The binder covers a surface of bacterial hydroxypyruvate isomerase made mostly of loops, with small contributions from a strand and a helix. It is a nanobody of 118 residues, numbered sequentially along the chain, as is the target.

Target: MPDTSRYSAHIGYLFNELPLESRIEAARAAGFAAVEHPAPYSVPAKTMAALLRDAGLPYVQFGLRSGNAARGEKGIAIFPDRRDEFRANLAEGLDYAEAIGVRMLHAMAGVLPEAERKPEHRACYLENLRLAAGEAEKRGIRIIVEAMSPAAVPDYFLPTAASAREAIAEAGHPNLGLLLDVFHTVAAGDDPITAIHASREMIAHVHIADHPGRHEPGSGTIDYDAVRSALAEIGYTGFIGCEYVPAGATADGLGWMPQRP

Starting nanobody: QVQLVETGGGLVQAGGSLRLSCATSGFTFIIDVRGWYRQAPGKERELVASISNFDEIDYADSVKGRFTISRDNAKNTISLEMNSLKPDDTAVYYCNIRLYGPRRSDNWGQGTQVTVSS

Computed backbone of the complex, before any changes:
Amino acid sequence: MPDTSRYSAHIGYLFNELPLESRIEAARAAGFAAVEHPAPYSVPAKTMAALLRDAGLPYVQFGLRSGNAARGEKGIAIFPDRRDEFRANLAEGLDYAEAIGVRMLHAMAGVLPEAERKPEHRACYLENLRLAAGEAEKRGIRIIVEAMSPAAVPDYFLPTAASAREAIAEAGHPNLGLLLDVFHTVAAGDDPITAIHASREMIAHVHIADHPGRHEPGSGTIDYDAVRSALAEIGYTGFIGCEYVPAGATADGLGWMPQRP
Amino acid sequence: QVQLVETGGGLVQAGGSLRLSCATSGFTFIIDVRGWYRQAPGKERELVASISNFDEIDYADSVKGRFTISRDNAKNTISLEMNSLKPDDTAVYYCNIRLYGPRRSDNWGQGTQVTVSS
Repeated sequence: MPDTSRYSAHIGYLFNELPLESRIEAARAAGFAAVEHPAPYSVPAKTMAALLRDAGLPYVQFGLRSGNAARGEKGIAIFPDRRDEFRANLAEGLDYAEAIGVRMLHAMAGVLPEAERKPEHRACYLENLRLAAGEAEKRGIRIIVEAMSPAAVPDYFLPTAASAREAIAEAGHPNLGLLLDVFHTVAAGDDPITAIHASREMIAHVHIADHPGRHEPGSGTIDYDAVRSALAEIGYTGFIGCEYVPAGATADGLGWMPQRP
Repeated sequence: QVQLVETGGGLVQAGGSLRLSCATSGFTFIIDVRGWYRQAPGKERELVASISNFDEIDYADSVKGRFTISRDNAKNTISLEMNSLKPDDTAVYYCNIRLYGPRRSDNWGQGTQVTVSS
């Protein structure tokens, strides 16, 4: 089917020269089937819903609030003394997601140097994942988890796709899924084809960029024909999120996107 | 080479306003976070306001409701609108960008003096 390749514009990177509210129409005009952005909260939910309706595009996923970026925080789920904040962020994220029709929320784990990690950090993380998955399930929303490579995010709690799969499996909640990021998988030194097959039972969303450089597919060394074939082999029919830094103008770099069976 | 140049500081009466601007250039990496910090004499440098690449904004409690951070991607500028200024706001104000990745995390401007008189 020619429509099995469903590209979503990650508008945190794509069309970033425009105000957030204008990026949705830009993605529509460029031919994307969906949009996503990790932090929509600066736009009121009613306004976002109207922008999506006017463009006729779904919004694939976004993140729970993930702490203080200036302090280097990328998620708070691993911190036992931040449980009340996590619950508040979850409630806010679920309300926003429901208001704009989003069915997946990303719960970032946290950044903590290996030497500072204790068993209670992982225990807290798994408890928060189970809580988030249970509350989200009541609203028809899935919780997703993404690994982030050390080169991009030093000391992230989940540095590899395998570590994210292990956390999901150990948490044991059926409403958890994996966001498989092909760029981060390769940047961590792993084979993306192997990671795709290993993720068959958990995969809920996919992000793509090329390596090195995190630019358009085709700008680096990742064999995206093989990636697409592997996704088809595991029966993946969801969106493919384009999370890359355009090498030039976003629209000028879309030649890689012709759909091929 | 990354360069950050602050402008807009000066002397102002309590209750007054100032607008700081930071021109940024020379970066080829993804900017993760943009921020304004300040350092009063004898005190540690403290975060005033930050805005992430995804427009997540944080303010110090002491400036909430009075200060507004913004950015203009077309001009590569970061701004801080400061209203209802108090003598306690007197400090050198620094612009900062944190680049994505481990080796070029923080880049600082030289600072601009803000002095609020009674």

Every structure and effect described here comes from computer modelling, and none has been confirmed by experiment. All mutations are in the binder, and each mutant is built on and compared with the current lead, initially the starting nanobody.

## Mutant 1

What happens with V33Y in CDR1, S50L and D58N in CDR2, and R98Q in CDR3?

Prediction: They strongly destabilize the complex, leaving no reliable pose. In the lead, all four positions meet the target's Asn68–Ala70 stretch, where Arg98 hydrogen-bonds to the backbone. Bulkier residues at 33 and 50 may crowd this loop, but no mutation is isolated.

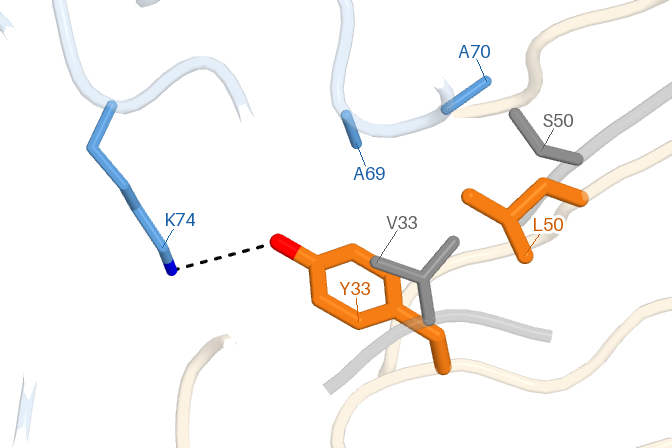
V33Y and S50L near target Ala69, Ala70 and Lys74, with old side chains gray, new ones orange and target residues blue. These views use one predicted model apiece and draw its polar contacts as dashes; the description keeps to bonds found in a majority of the models.

## Mutant 2

How does the CDR2 pair F54S and D55Q fare?

Prediction: Predicted affinity is much lower, and the binder's placement becomes uncertain. Phe54 lies against target His10, Gly12, Tyr13, His37 and Pro38, whereas Asp55 only grazes Arg23 and Ser42. Replacing the large ring with a small, polar serine is the likelier cause.

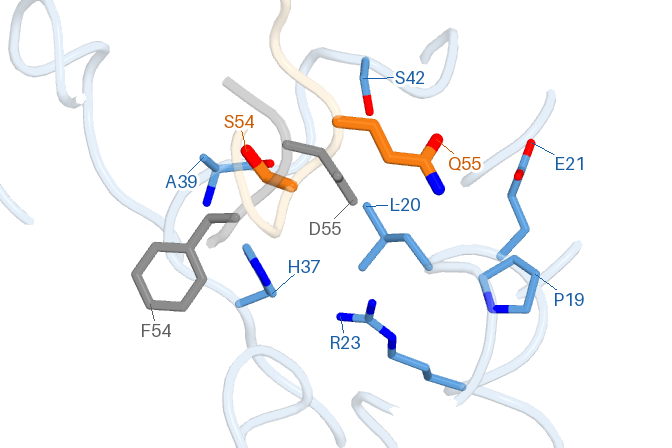
F54S and D55Q near target Arg23, His37 and Ala39.

## Mutant 3

What follows from I30Y in CDR1, S52P and F54I in CDR2, and R98L in CDR3?

Prediction: The set is predicted to be very harmful, with no dependable pose. Isoleucine keeps position 54 hydrophobic but lacks a flat ring. Ile30's packing against target Tyr13 and Val245 is also at stake, as are Arg98's hydrogen bonds, and proline could distort CDR2.

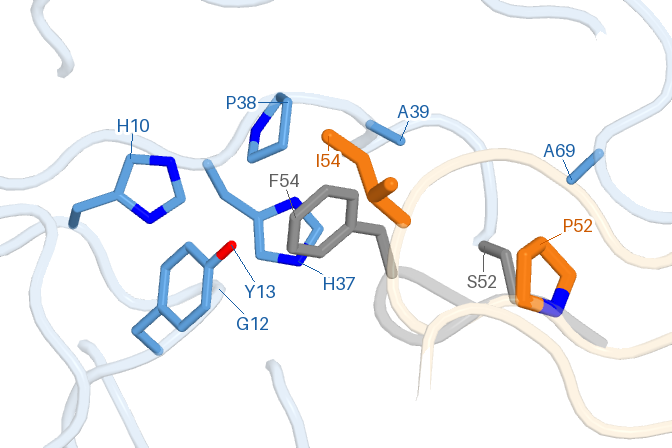
F54I and S52P, overlaid on the lead's pose, near target His10, Tyr13 and Ala69.

## Mutant 4

What do V33T in CDR1 and S52I, F54Q and E56L in CDR2 do?

Prediction: They are strongly deleterious, and the model cannot place the binder with confidence. Polar groups replace hydrophobic ones at 33 and 54, while hydrophobic residues replace Ser52, beside target Ala69, and Glu56, against Ala39. Their effects cannot be separated.

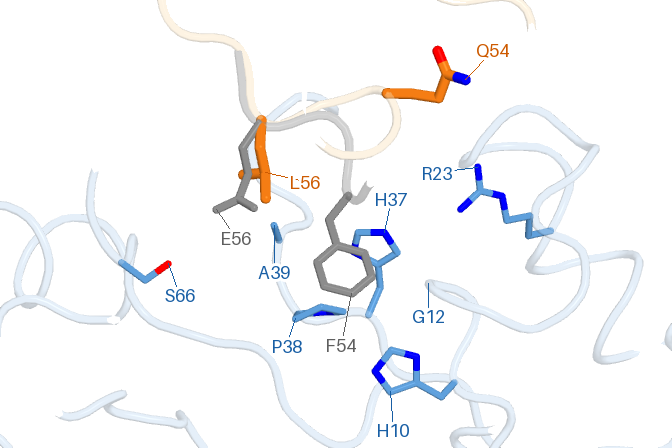
F54Q and E56L, overlaid on the lead's pose, near target His37, Pro38 and Ala39.

## Mutant 5

What is the effect of Y100A in CDR3?

Prediction: It is predicted to be neutral, and the lead is unchanged. Tyr100 rests against target Ala152, while alanine makes no lasting contact, so this packing apparently contributes little.

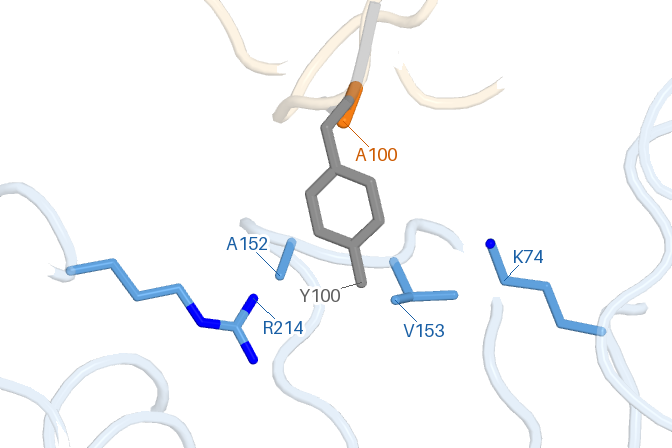
Y100A near target Lys74, Ala152 and Val153.

## Mutant 6

How do D32L in CDR1, F54L in CDR2, and R98M and Y100H in CDR3 fare?

Prediction: The complex is greatly destabilized, and no clear pose emerges. Leucine cannot keep Asp32's salt bridge to target Lys74, methionine lacks Arg98's hydrogen-bonding group, and the Phe54 ring is gone. Any of these could contribute.

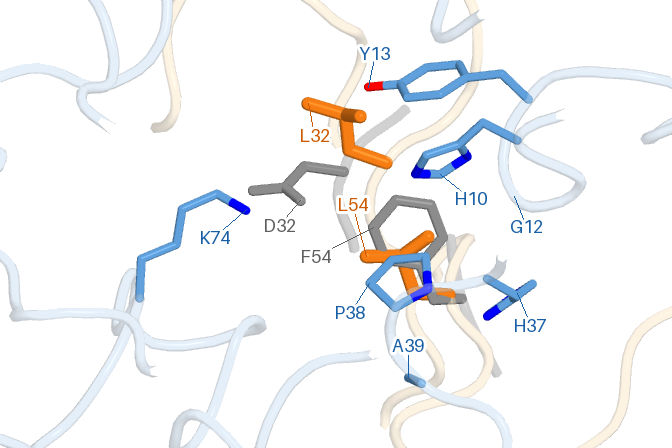
F54L and D32L near target His10, Tyr13 and Lys74.

## Mutant 7

What does R98E in CDR3 do?

Prediction: It is beneficial, and this mutant becomes the current lead. Arg98's hydrogen bonds to the backbone of target Ala69 and Ala70 give way to a glancing contact between Glu98 and Arg71. A negative charge plausibly suits a loop carrying Arg71 and Lys74.

The pose also shifts. Binder Ser50 now hydrogen-bonds to the Ala70 backbone, Ile30 reaches Arg214, and framework Leu47 moves from Ala70 to Arg71, while Val33 leaves Ala69.

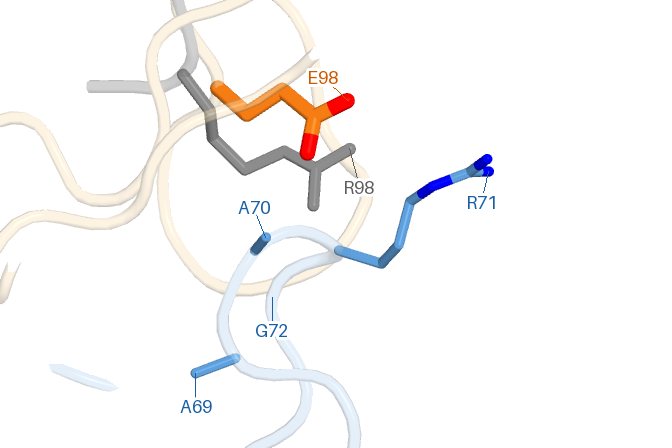
R98E near target Ala69, Ala70, Arg71 and Gly72.

## Mutant 8

What comes of I57R in CDR2 with G101K in CDR3?

Prediction: Predicted affinity is higher, and both are carried forward. Their own contacts do not explain why: position 57 still just brushes target Ala70, and Lys101 loses glycine's faint contact with Gly72. CDR3 may settle differently, since binder Leu99 now lies against Arg71 and Arg103 hydrogen-bonds to the Ala152 backbone.

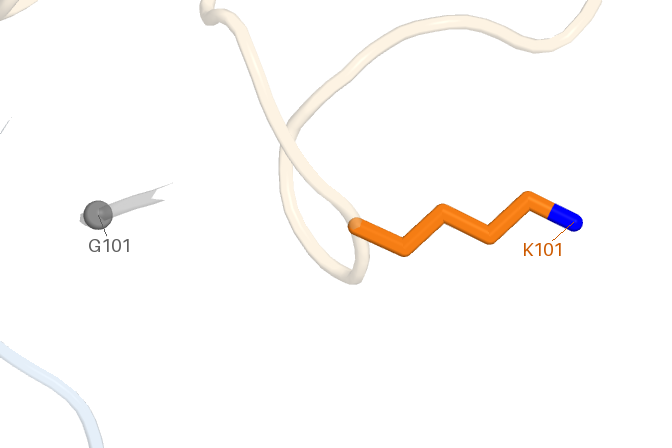
G101K, with the old binder overlaid on the new pose and no target residue near enough to draw.

## Mutant 9

What happens with F29G, I30E and V33I in CDR1 and the reversion K101G in CDR3?

Prediction: Together they stabilize the complex, giving a new lead. Ile30 offered only packing, against target Tyr13, Arg214 and Val245. Glu30 gives up Val245 but keeps Tyr13, hydrogen-bonds to it and forms a salt bridge with Arg214. Ile33 extends valine's contact with Ala70 to Gly72, while position 29 makes no lasting contact either way.

Gly101 forms a backbone-to-backbone hydrogen bond with Ala152, and binder Pro102 and Glu56 settle against Ala151 and Ala39, respectively. Arg103's hydrogen bond is lost, along with the packing of Asp58 and Leu99 on Arg71. The new polar pairings look favorable, but the credit is shared.

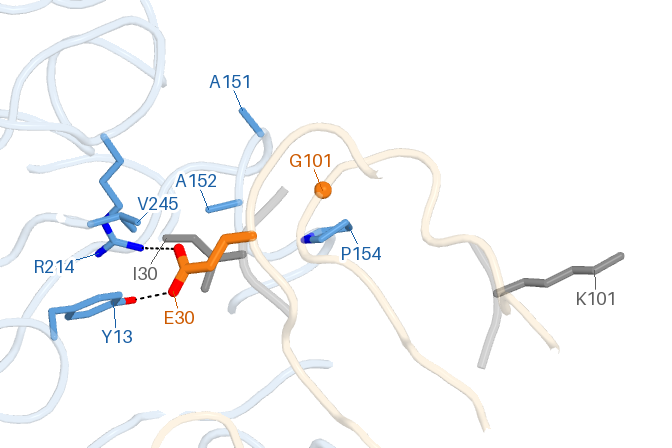
I30E and K101G near target Tyr13, Ala152 and Arg214.

## Mutant 10

How do D55E in CDR2 and P102I in CDR3 fare?

Prediction: The pair is highly deleterious, with no trustworthy pose. Asp55 only skims target Arg23, and glutamate keeps its charge. Pro102 sits against Ala151 and its rigid ring may shape CDR3, making its loss the more plausible, though unproven, cause.

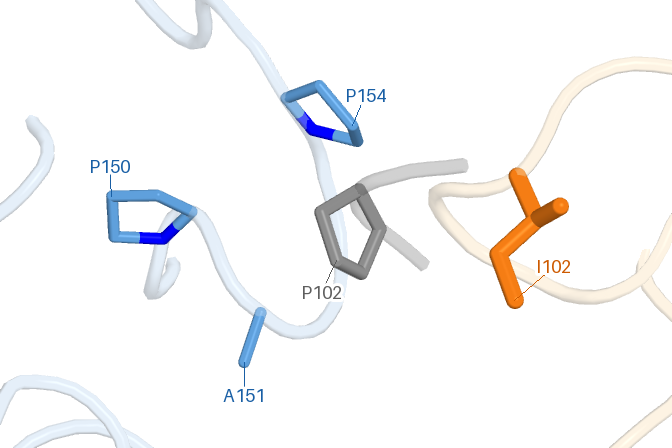
P102I, overlaid on the lead's pose, near target Pro150, Ala151 and Pro154.

## Mutant 11

What follows from the reversion I33V in CDR1 with D58N in CDR2?

Prediction: Predicted affinity is lower. The shorter Val33 touches target Ala69 and Ala70 but misses Gly72, and Asn58 merely rests against Asn68, where Asp58 forms a hydrogen bond. Binder Ser50 switches its hydrogen bond from the Ala70 backbone to Asn68, Leu47 regains Ala70, and Ser52 and Glu56 lose Ala69. The fit around this loop seems poorer.

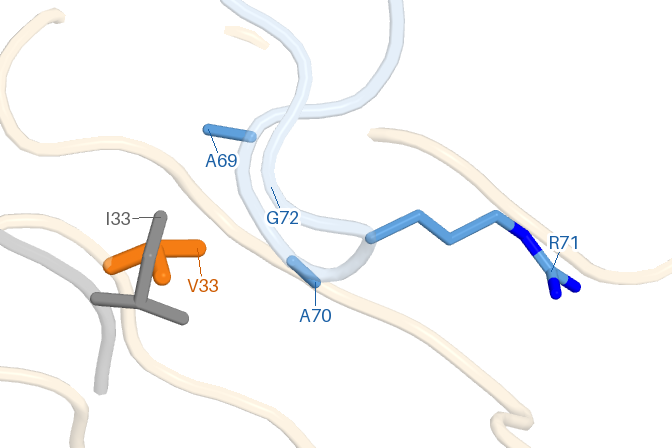
I33V near target Ala69, Ala70 and Gly72.

## Mutant 12

What do D32N in CDR1 and G101T in CDR3 do?

Prediction: They are predicted to be harmful. Asp32's salt bridge with target Lys74 becomes an uncharged residue's hydrogen bond. Thr101 bonds to the Ala151 backbone in place of glycine's bond to Ala152, and Pro102 loses its packing on Ala151. Either the missing charge or the altered CDR3 fit could be responsible.

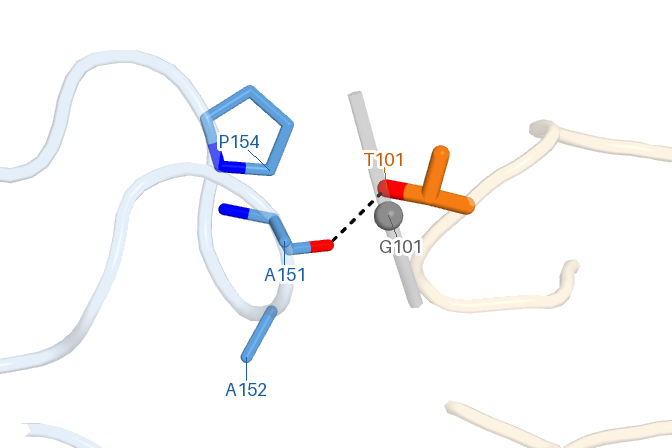
G101T near target Ala151, Ala152 and Pro154.

## Mutant 13

What is the effect of F54L in CDR2?

Prediction: It sharply destabilizes the complex, leaving no credible pose. In the lead, Phe54 covers target His10, Gly12, Tyr13 and Pro38. Leucine is hydrophobic too, so the site appears to need the ring's size or flat shape. This loss could also explain the outcomes of mutants 2, 3, 4 and 6.

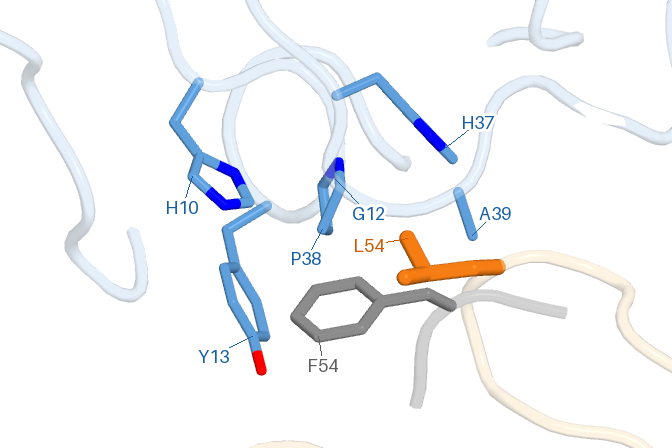
F54L near target His10, Gly12, Tyr13 and Pro38.

## Mutant 14

What comes of S50Y in CDR2 with P102Y in CDR3?

Prediction: Predicted affinity is far lower, and the pose is unresolved. Ser50 hydrogen-bonds to the backbone of target Ala70, and Pro102 fits against Ala151. Tyrosine may be too bulky at either spot.

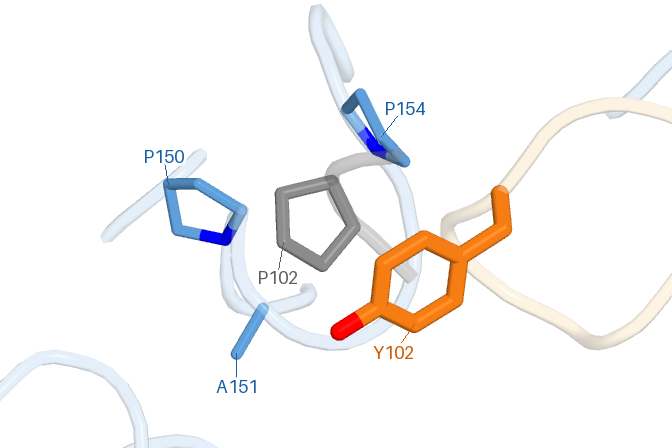
P102Y, overlaid on the lead's pose, near target Pro150, Ala151 and Pro154.

## Mutant 15

How do S52D, F54E and D58E in CDR2 and G101A in CDR3 fare?

Prediction: They are severely deleterious, and no convincing pose remains. A charged glutamate replaces the Phe54 ring, which may be explanation enough. The other mutations could disturb Ser52's packing on target Ala69, Asp58's hydrogen bond to Asn68 and Gly101's to Ala152.

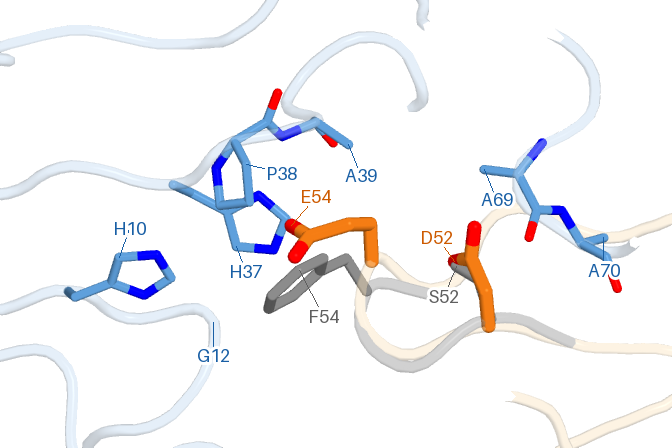
F54E and S52D, overlaid on the lead's pose, near target His10, Pro38 and Ala69.

## What the target wants

The best design overall is mutant 9, which differs from the start by F29G, I30E, V33I, I57R and R98E. Its predicted affinity is much higher, and its interface is modelled with confidence.

Final nanobody: QVQLVETGGGLVQAGGSLRLSCATSGFTGEIDIRGWYRQAPGKERELVASISNFDERDYADSVKGRFTISRDNAKNTISLEMNSLKPDDTAVYYCNIELYGPRRSDNWGQGTQVTVSS

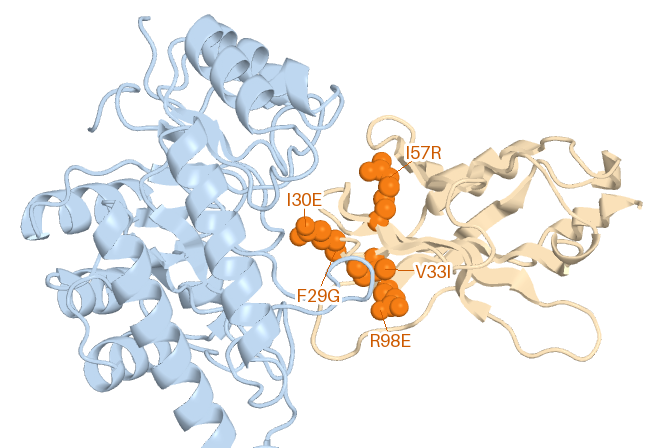
The final complex, with the target pale blue, the binder pale orange and side chains that differ from the start as orange spheres.

The predictions favor phenylalanine at binder position 54, against target His10, Gly12, Tyr13 and Pro38. They also favor acidic residues near the target's basic ones: Glu98 by the Arg71 loop, Glu30 at Arg214 and Asp32 at Lys74, though only Glu98 is tested alone.

On evidence from combined mutations, the Asn68–Gly72 loop suits hydrophobic Ile33, small Ser50 and Ser52, and hydrogen-bonding Asp58, while Gly101 and Pro102 fit against Ala152 and Ala151. Framework Leu47 and Asn73 touch Arg71 and Asn16 but are never varied. Tyr100 ends up against Lys74, although it is dispensable in the starting design.

Above all, the predictions argue against replacing Phe54, even with another hydrophobic residue such as leucine. More tentatively, they discourage bulky residues at 50 or 102 and removing the charge at 32 or 58.